# Side-chain swaps in a nanobody against a DUF2795 protein

The target was a bacterial DUF2795 domain-containing protein.

Target sequence: MPEFYPPEPESDKKYPFGTKAILSVFKETKFPITRQEILQNYGNKEVEYKTGETMKVSEIFGDTKVDKFNSPDDLVQVFHEKLSQQ

Starting nanobody, numbered sequentially along the chain: EVQLVESGGGLVQPGGSLRLSCAASGRTSRTVSMGWYRQAPGKGRELVAGIDVLLESTGYADSVKGRFTISRDNAKNTLYLQMNSLRPEDTAVYYCAFEILYEDDGDYYWYDYWGQGTLVTVSS

In silico complex, binder last:
Amino acid sequence: MPEFYPPEPESDKKYPFGTKAILSVFKETKFPITRQEILQNYGNKEVEYKTGETMKVSEIFGDTKVDKFNSPDDLVQVFHEKLSQQ
Amino acid sequence: EVQLVESGGGLVQPGGSLRLSCAASGRTSRTVSMGWYRQAPGKGRELVAGIDVLLESTGYADSVKGRFTISRDNAKNTLYLQMNSLRPEDTAVYYCAFEILYEDDGDYYWYDYWGQGTLVTVSS
Repeated sequence: MPEFYPPEPESDKKYPFGTKAILSVFKETKFPITRQEILQNYGNKEVEYKTGETMKVSEIFGDTKVDKFNSPDDLVQVFHEKLSQQ
Repeated sequence: EVQLVESGGGLVQPGGSLRLSCAASGRTSRTVSMGWYRQAPGKGRELVAGIDVLLESTGYADSVKGRFTISRDNAKNTLYLQMNSLRPEDTAVYYCAFEILYEDDGDYYWYDYWGQGTLVTVSS
């Protein structure tokens, strides 16, 4: 593992990095993971995708056709598709 | 390990322009975001502008919108900040940061890497 650690938290989180936001929720997740496991283990967590706007994980993954997620890319892709519906 | 080196800071008059560069070296597996942050004396570090590589989006602090432009060189792992119409309030040490995603046999982890900073002083 790299030796570097995240720096001190920033003081203003107005700039949504959607990828960073979704991956931070799943930071300790092992892949592959199923949609059911996501809903059971993370469903109530919130993802801030824009300044002052959140979605629950259950809102993001609850109605996707994707049942199995092999990598963080698969999470980001579903999130991206959900964002395009807003 | 990744090393980031900022350059392009200096002393400039109000209304002037500067272009900051951030060169990344070392082994980068996959950059997922890049950004410029600044810290004025006695204040906390704040995000100025950022790029989300996977979502292909950019964002700016309200205080710099219309004056600053973030960009990257596709091939060179270099991030830029074009700063126009500079004001004394833009005086700060500017830092770049890259968030890099690593994969090791199905395990994923990610870290932010930071440069040492480049000073921008806007003063008559």

Every structure and binding change here came from computer prediction, with nothing measured at the bench.

## Round 1: Glutamate in place of Arg30

Putting glutamate in place of Arg30, in the nanobody's CDR1 loop, was predicted to be harmless. Reversing the charge removed a salt bridge to the target's Asp73. The nanobody shifted, losing another bridge from its Asp107 to target Lys30 but gaining a hydrogen bond from its Tyr37 to target Lys20. Neither bridge seemed essential. The starting design remained the parent, the best so far.

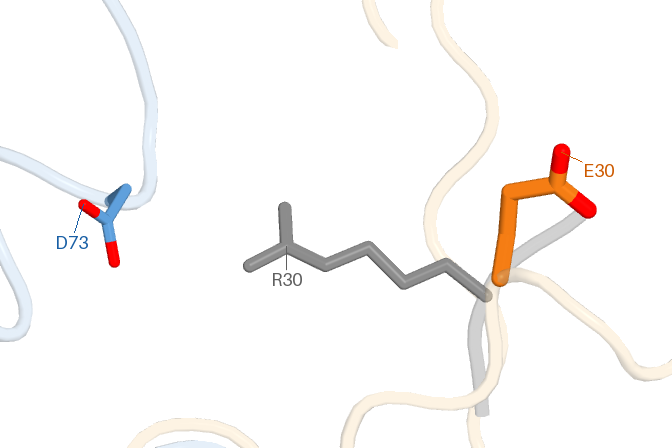
Glutamate in place of Arg30 near target Asp73, with the old side chain gray, the new one orange and target residues blue. Here and below, any dashes link polar atoms that lie close in one sampled model; some don't hold up in repeat predictions, and the text doesn't count them.

## Round 2: Swaps at Ser33, Asp52 and Tyr111

Alanine in place of Ser33, asparagine in place of Asp52 and glycine in place of Tyr111 were together predicted to diminish binding sharply. In the parent, Ser33 and Asp52 lay against target Phe17, and Tyr111 against target Phe4. Asp52, in CDR2, also hydrogen-bonded to the target's Thr19 and the backbone of Gly18 and Thr19. The variant could not be placed reliably, leaving the cause open.

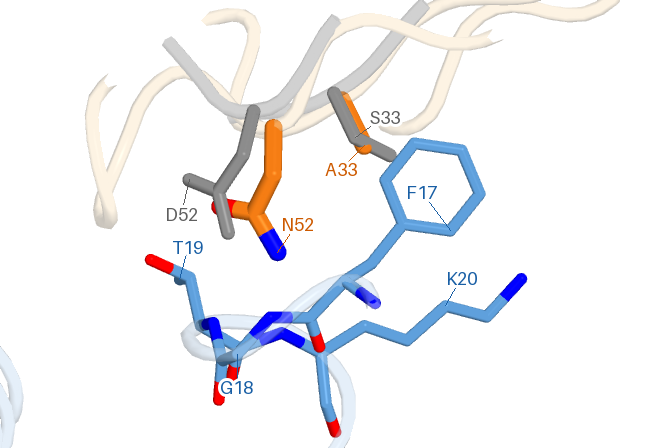
Asparagine in place of Asp52 and alanine in place of Ser33, overlaid on the parent's pose by target Phe17, Gly18 and Thr19.

## Round 3: Swaps at Val53 and Tyr102

With threonine in place of Val53 and arginine in place of Tyr102, the predicted effect was neutral. Neither residue at CDR2 position 53 held a lasting contact. Tyr102, in CDR3, had rested on target Pro2 and the arginine did not, suggesting that this contact mattered little. The parent stayed.

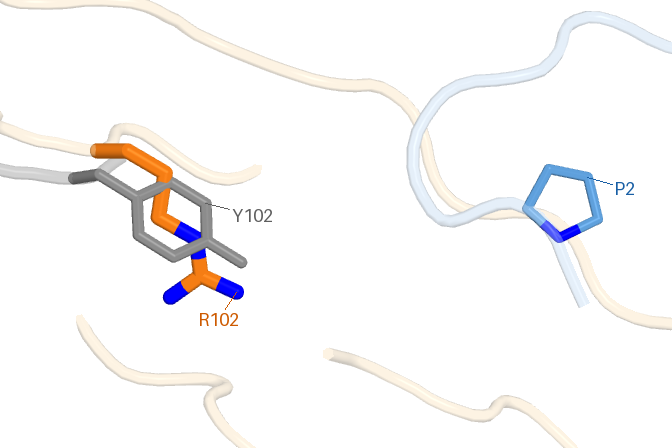
Arginine in place of Tyr102, with target Pro2.

## Round 4: Tryptophan in place of Leu101

Tryptophan in place of Leu101 left the nanobody about as likely to bind, by the model. The larger CDR3 side chain reached target Leu23 and Pro72, where leucine had made no consistent contact. The binder's Ser33 and Leu55 also gained packing, while its Asp107 lost the bridge to target Lys30. The extra contacts brought no net benefit, and the swap was not kept.

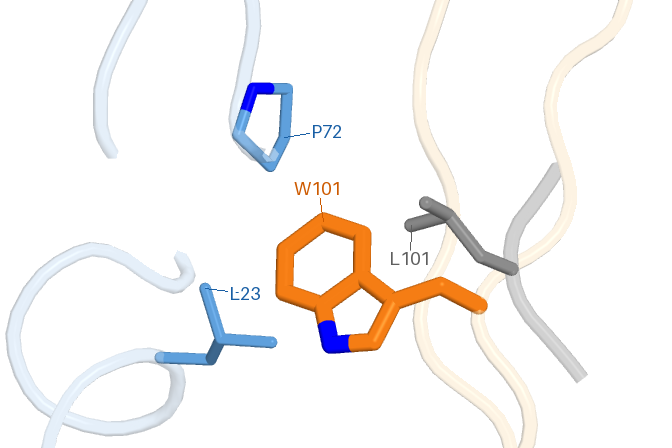
Tryptophan in place of Leu101, beside target Leu23 and Pro72.

## Round 5: Swaps at Asp52 and Leu54

Leucine in place of Asp52 and glycine in place of Leu54 had a strongly negative predicted effect. No dependable binding arrangement emerged. Leucine's side chain cannot form the hydrogen bonds that aspartate made, and glycine has nothing to replace Leu54's packing against target Thr19 and Val76. Either CDR2 loss could have been responsible.

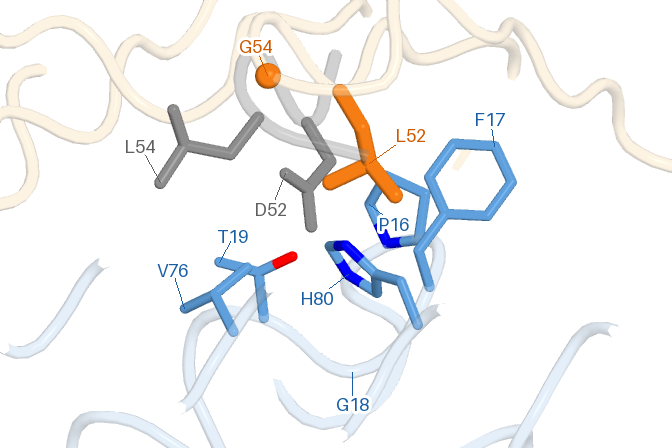
Leucine in place of Asp52 and glycine in place of Leu54, near target Gly18, Thr19 and Val76.

## Round 6: Swaps at Arg30, Ser33 and Tyr108

Tyrosine in place of Arg30, asparagine in place of Ser33 and leucine in place of Tyr108 were predicted to be very harmful. The originals had met target Asp73, Phe17 and the Phe31, Ser71 and Pro72 patch, respectively. Flat rings often sit well against phenylalanine and proline, so losing CDR3's Tyr108 may have hurt, but the variant's position was too uncertain to tell.

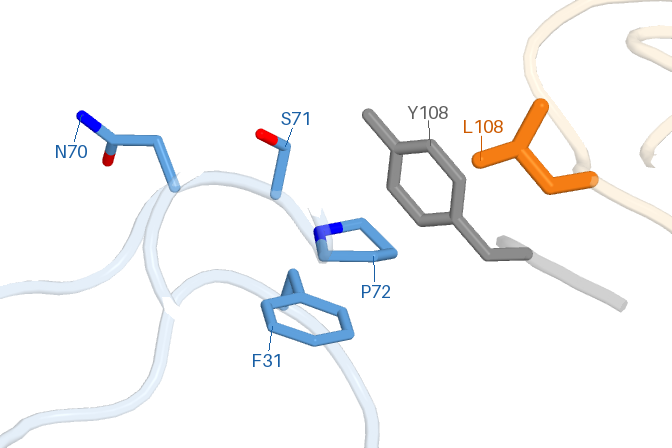
Leucine in place of Tyr108, superimposed on the parent's pose by target Phe31, Ser71 and Pro72.

## Round 7: Swaps at Leu55 and Tyr109

Valine in place of Leu55 and arginine in place of Tyr109 made binding less likely, by the model. Leu55 had packed against Gly18 and His80 on the target's helices, whereas Tyr109 only grazed the target's N-terminus. The shorter valine may have lacked reach, or the new charge may have interfered. No trustworthy structure was available to decide.

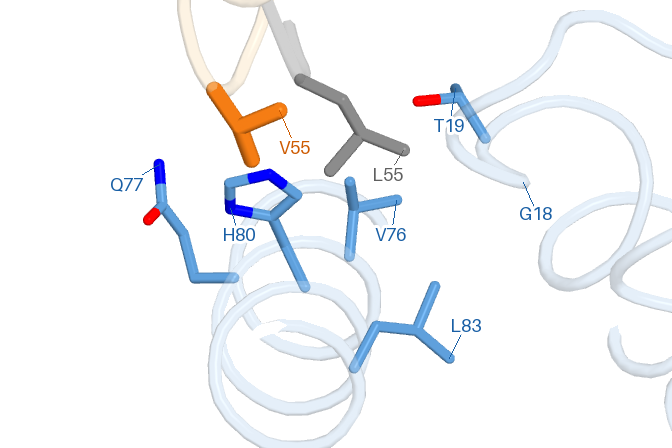
Valine in place of Leu55, near target Gly18, Val76 and His80.

## Round 8: Glutamine in place of Asp52

On its own, glutamine in place of Asp52 was predicted to diminish binding, and the model could no longer place the nanobody with confidence. Aspartate's short, charged side chain suits the exposed backbone NH groups typical of a helix's start, as at target Gly18 and Thr19. Glutamine is longer and neutral, and probably could not reproduce those hydrogen bonds.

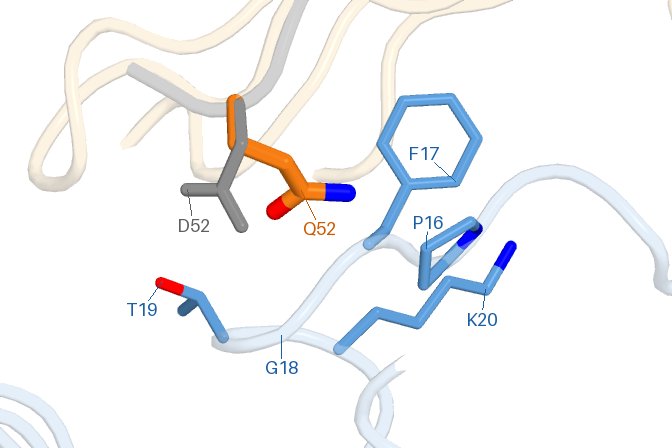
Glutamine in place of Asp52, laid over the parent's pose by target Gly18 and Thr19.

## Round 9: Swaps at Arg30 and Gly50

The predicted effect of histidine in place of Arg30 and serine in place of Gly50 was negative. Arg30's bridge to target Asp73 had looked dispensable in round 1, which cast some suspicion on position 50. Glycine there just brushed target Phe17, and serine might have crowded the CDR2 region. With the docking unresolved, that remained a guess.

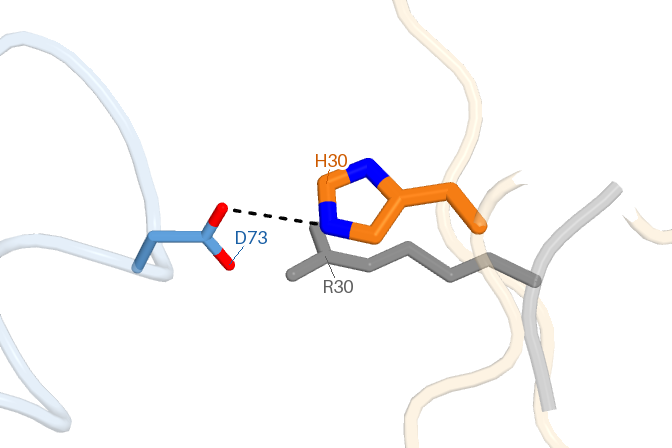
Histidine in place of Arg30, with target Asp73.

## Round 10: Leucine in place of Tyr109

Leucine in place of Tyr109 was predicted to leave binding much as it was. A faint contact with target Met1 and Pro2 gave way to an equally faint one with target Glu28. As the nanobody moved, its Glu99 formed a salt bridge with target Lys20, and its Trp110 hydrogen-bonded to the backbone of target Leu23. Position 109 looked peripheral, and the parent was retained.

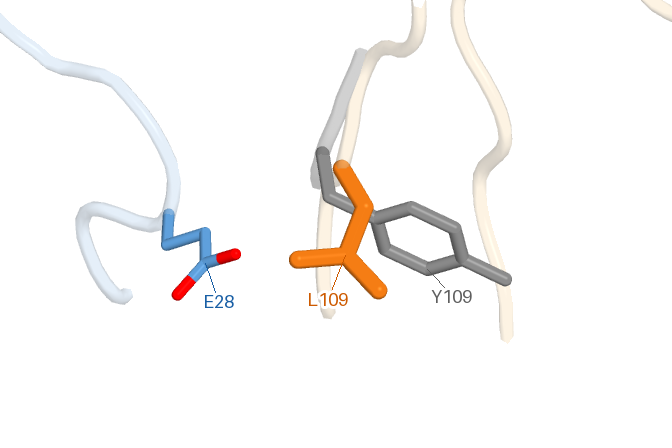
Leucine in place of Tyr109 near target Glu28, with the parent overlaid on the new pose.

## Round 11: Swaps at Gly59, Asp112 and Tyr113

Tryptophan in place of Gly59, valine in place of Asp112 and tryptophan in place of Tyr113 were predicted to be harmful. Of the originals, only CDR3's Asp112 had a firm contact, a salt bridge to target Lys20 that valine cannot make. That loss or the added bulk could explain the result, but the modelled complex was unreliable.

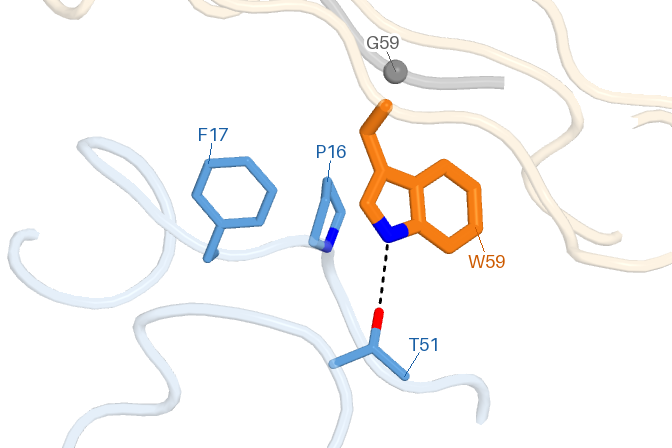
Tryptophan in place of Gly59, near target Pro16 and Phe17.

## Round 12: Swaps at Val32 and Glu56

Isoleucine in place of Val32 and glycine in place of Glu56 were predicted to boost binding. Like valine, the isoleucine in CDR1 packed against target Thr19, and its extra carbon may have improved the fit. Position 56 had no regular target contact before or after, though glycine may have let CDR2 relax as the nanobody shifted. The credit could not be divided, and both swaps entered the new parent.

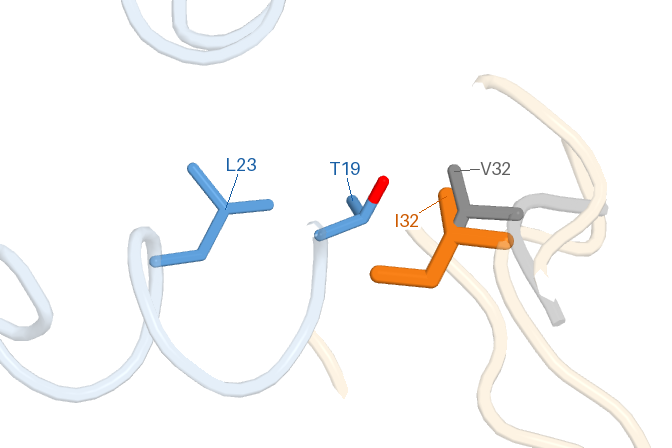
Isoleucine in place of Val32, beside target Thr19 and Leu23.

## Round 13: Proline in place of Gly106

With proline in place of Gly106, the nanobody was less likely to bind, by the model. A light touch on target Phe31 vanished, and the binder moved. It gained packing on target Pro9, Tyr15 and Phe79, but its Asp52 lost the hydrogen bond to target Gly18, and its Leu54 and Leu55 left target Val76. Proline's rigid backbone may have reshaped CDR3 at CDR2's expense.

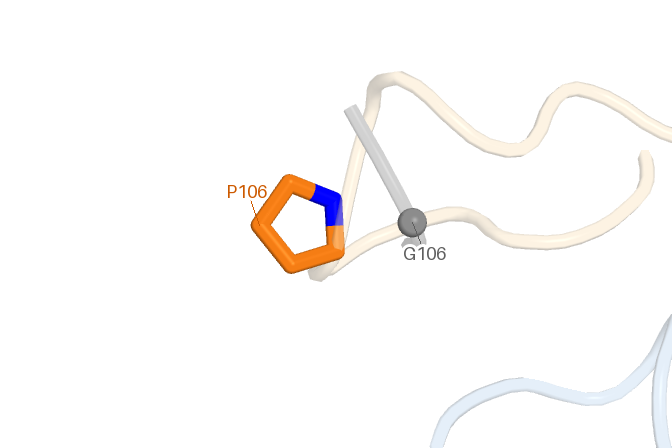
Proline in place of Gly106, with the parent overlaid on the new pose and no target residue near enough to draw.

## Round 14: Swaps at Arg30 and Asp107

Phenylalanine in place of Arg30 and glutamate in place of Asp107 had a large negative predicted effect, leaving no credible docking. The originals had formed salt bridges with target Asp73 and Lys30. Both bridges had disappeared harmlessly in round 1, so the old contacts did not readily explain this drop.

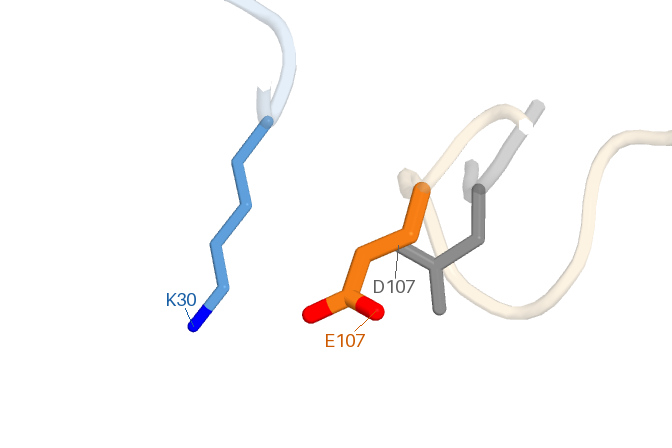
Glutamate in place of Asp107, with target Lys30.

## Round 15: Swaps at Arg30 and Asp52

Phenylalanine in place of Arg30, this time with arginine in place of Asp52, made binding far less likely, by the model. The variant's placement was uncertain. A long, positive arginine seems ill suited to aspartate's hydrogen bonds at target Gly18 and Thr19, although the phenylalanine could also have contributed.

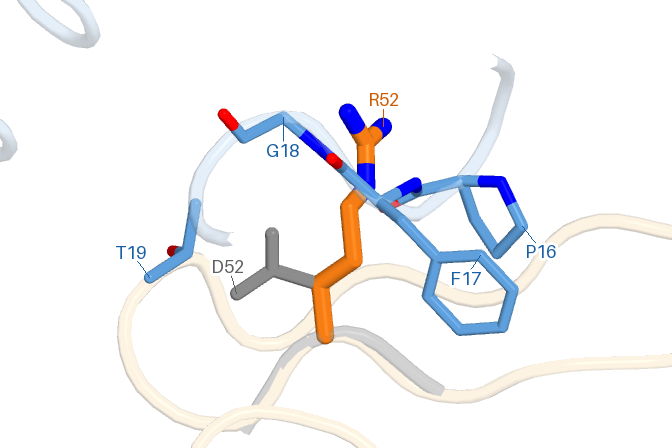
Arginine in place of Asp52, set on the parent's pose by target Gly18 and Thr19.

## Round 16: Leucine in place of Glu99

Leucine in place of Glu99 was predicted to be helpful. In the parent, this CDR3 glutamate had packed against target Lys20 without forming a salt bridge. Leucine kept the packing, and the nanobody shifted so that its Tyr37 hydrogen-bonded to the same lysine. Lysine's stem is hydrocarbon, and a nonpolar neighbor probably suited it better than a partly buried charge. This design became the parent.

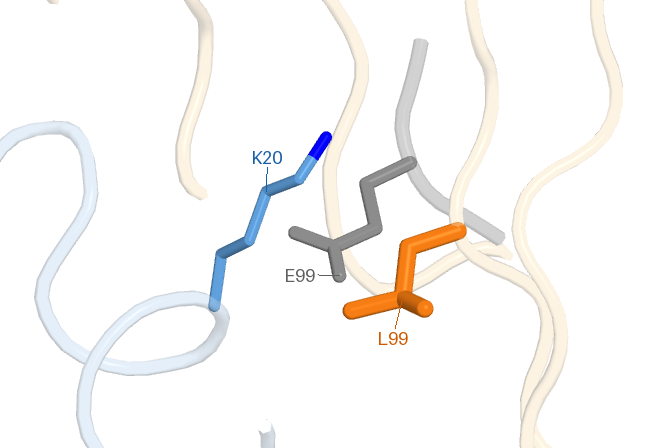
Leucine in place of Glu99, beside target Lys20.

## Round 17: Swaps at Ile32, Gly50 and Leu54

Valine in place of Ile32, glutamate in place of Gly50 and histidine in place of Leu54 were predicted to diminish binding greatly. The valine only skimmed target Thr19, and the histidine traded packing on target Thr19 and Val76 for a hydrogen bond to target Gln77. The glutamate hydrogen-bonded to target Thr19, while the binder's Asp52 lost its backbone bonds and its Tyr37 lost the bond to target Lys20. The new contacts apparently could not make up for the displaced ones.

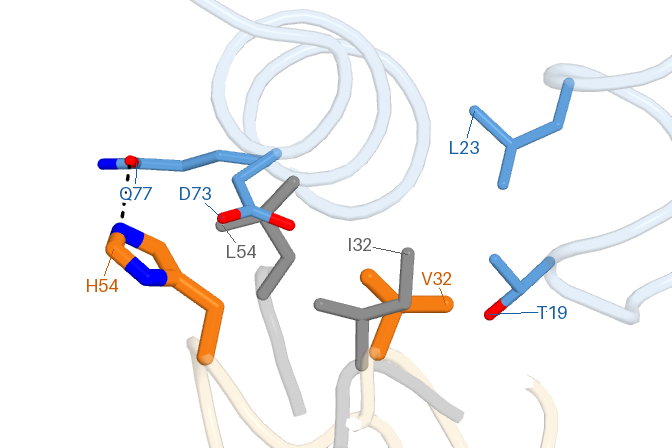
Histidine in place of Leu54 and valine in place of Ile32 near target Thr19 and Gln77, with the parent overlaid on the new pose.

## Round 18: Swaps at Leu55, Ser57 and Tyr108

For methionine in place of Leu55, histidine in place of Ser57 and phenylalanine in place of Tyr108, the predicted effect was positive. The long, flexible methionine kept leucine's contacts with target Gly18, Val76 and His80 and also reached Phe79 and Leu83. Histidine lightly touched the target's Lys14 to Pro16 loop and His80, where serine had held no contact. Phenylalanine stayed on target Phe31, Ser71 and Pro72, and a shift brought the binder's Leu101 onto that proline too. Methionine's broader packing was a plausible cause, but was never tested alone. All three swaps were kept.

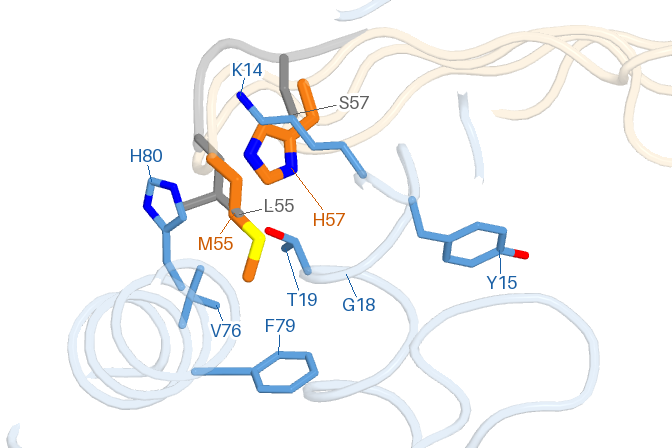
Methionine in place of Leu55 and histidine in place of Ser57, near target Tyr15, Val76, Phe79 and His80.

## The final design

The best design came from round 18 and carried Ile32, Met55, Gly56, His57, Leu99 and Phe108. By the model, it was far more likely to bind than the starting nanobody, and its interface was predicted with confidence.

Final sequence: EVQLVESGGGLVQPGGSLRLSCAASGRTSRTISMGWYRQAPGKGRELVAGIDVLMGHTGYADSVKGRFTISRDNAKNTLYLQMNSLRPEDTAVYYCAFLILYEDDGDFYWYDYWGQGTLVTVSS

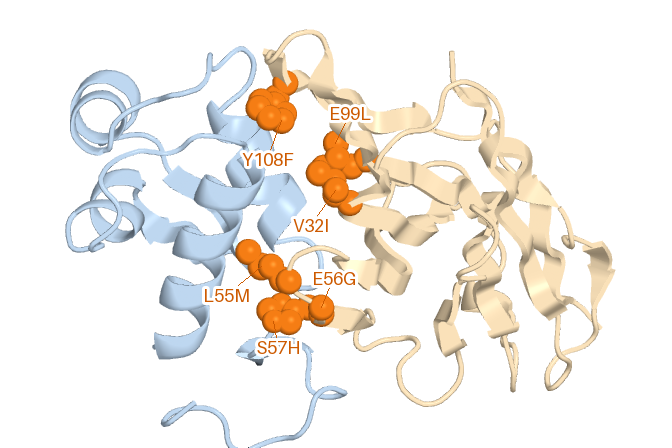
The final complex, with the target pale blue, the nanobody pale orange and side chains changed from the start as orange spheres.

## What this target wants from a binder

The predictions favored a short, acidic anchor at binder position 52, hydrogen-bonded to target Gly18 and Thr19. Every variant replacing this aspartate fared worse, though only glutamine was tested alone. Around it, they favored nonpolar side chains: the binder's Ile32 and Leu54 on target Thr19, framework Leu47 on target Phe17, and Met55 along the target helix from Val76 to Leu83.

In CDR3, the favored design paired target Lys20 with a nonpolar Leu99 and an acidic Asp112. Binder Phe108 covered target Phe31, Ser71 and Pro72, while Trp110, never swapped, spanned target Leu23, Phe26, Lys27, Phe31 and Pro72.

The predictions argued against replacing the binder's Asp52 or putting proline at 106. More tentatively, since these swaps came in combinations, they disfavored enlarging Gly50, shortening Leu54 or Leu55, and removing the ring at 108. Extra contacts alone were no guarantee of better predicted binding, especially when they came at the cost of the anchor's hydrogen bonds.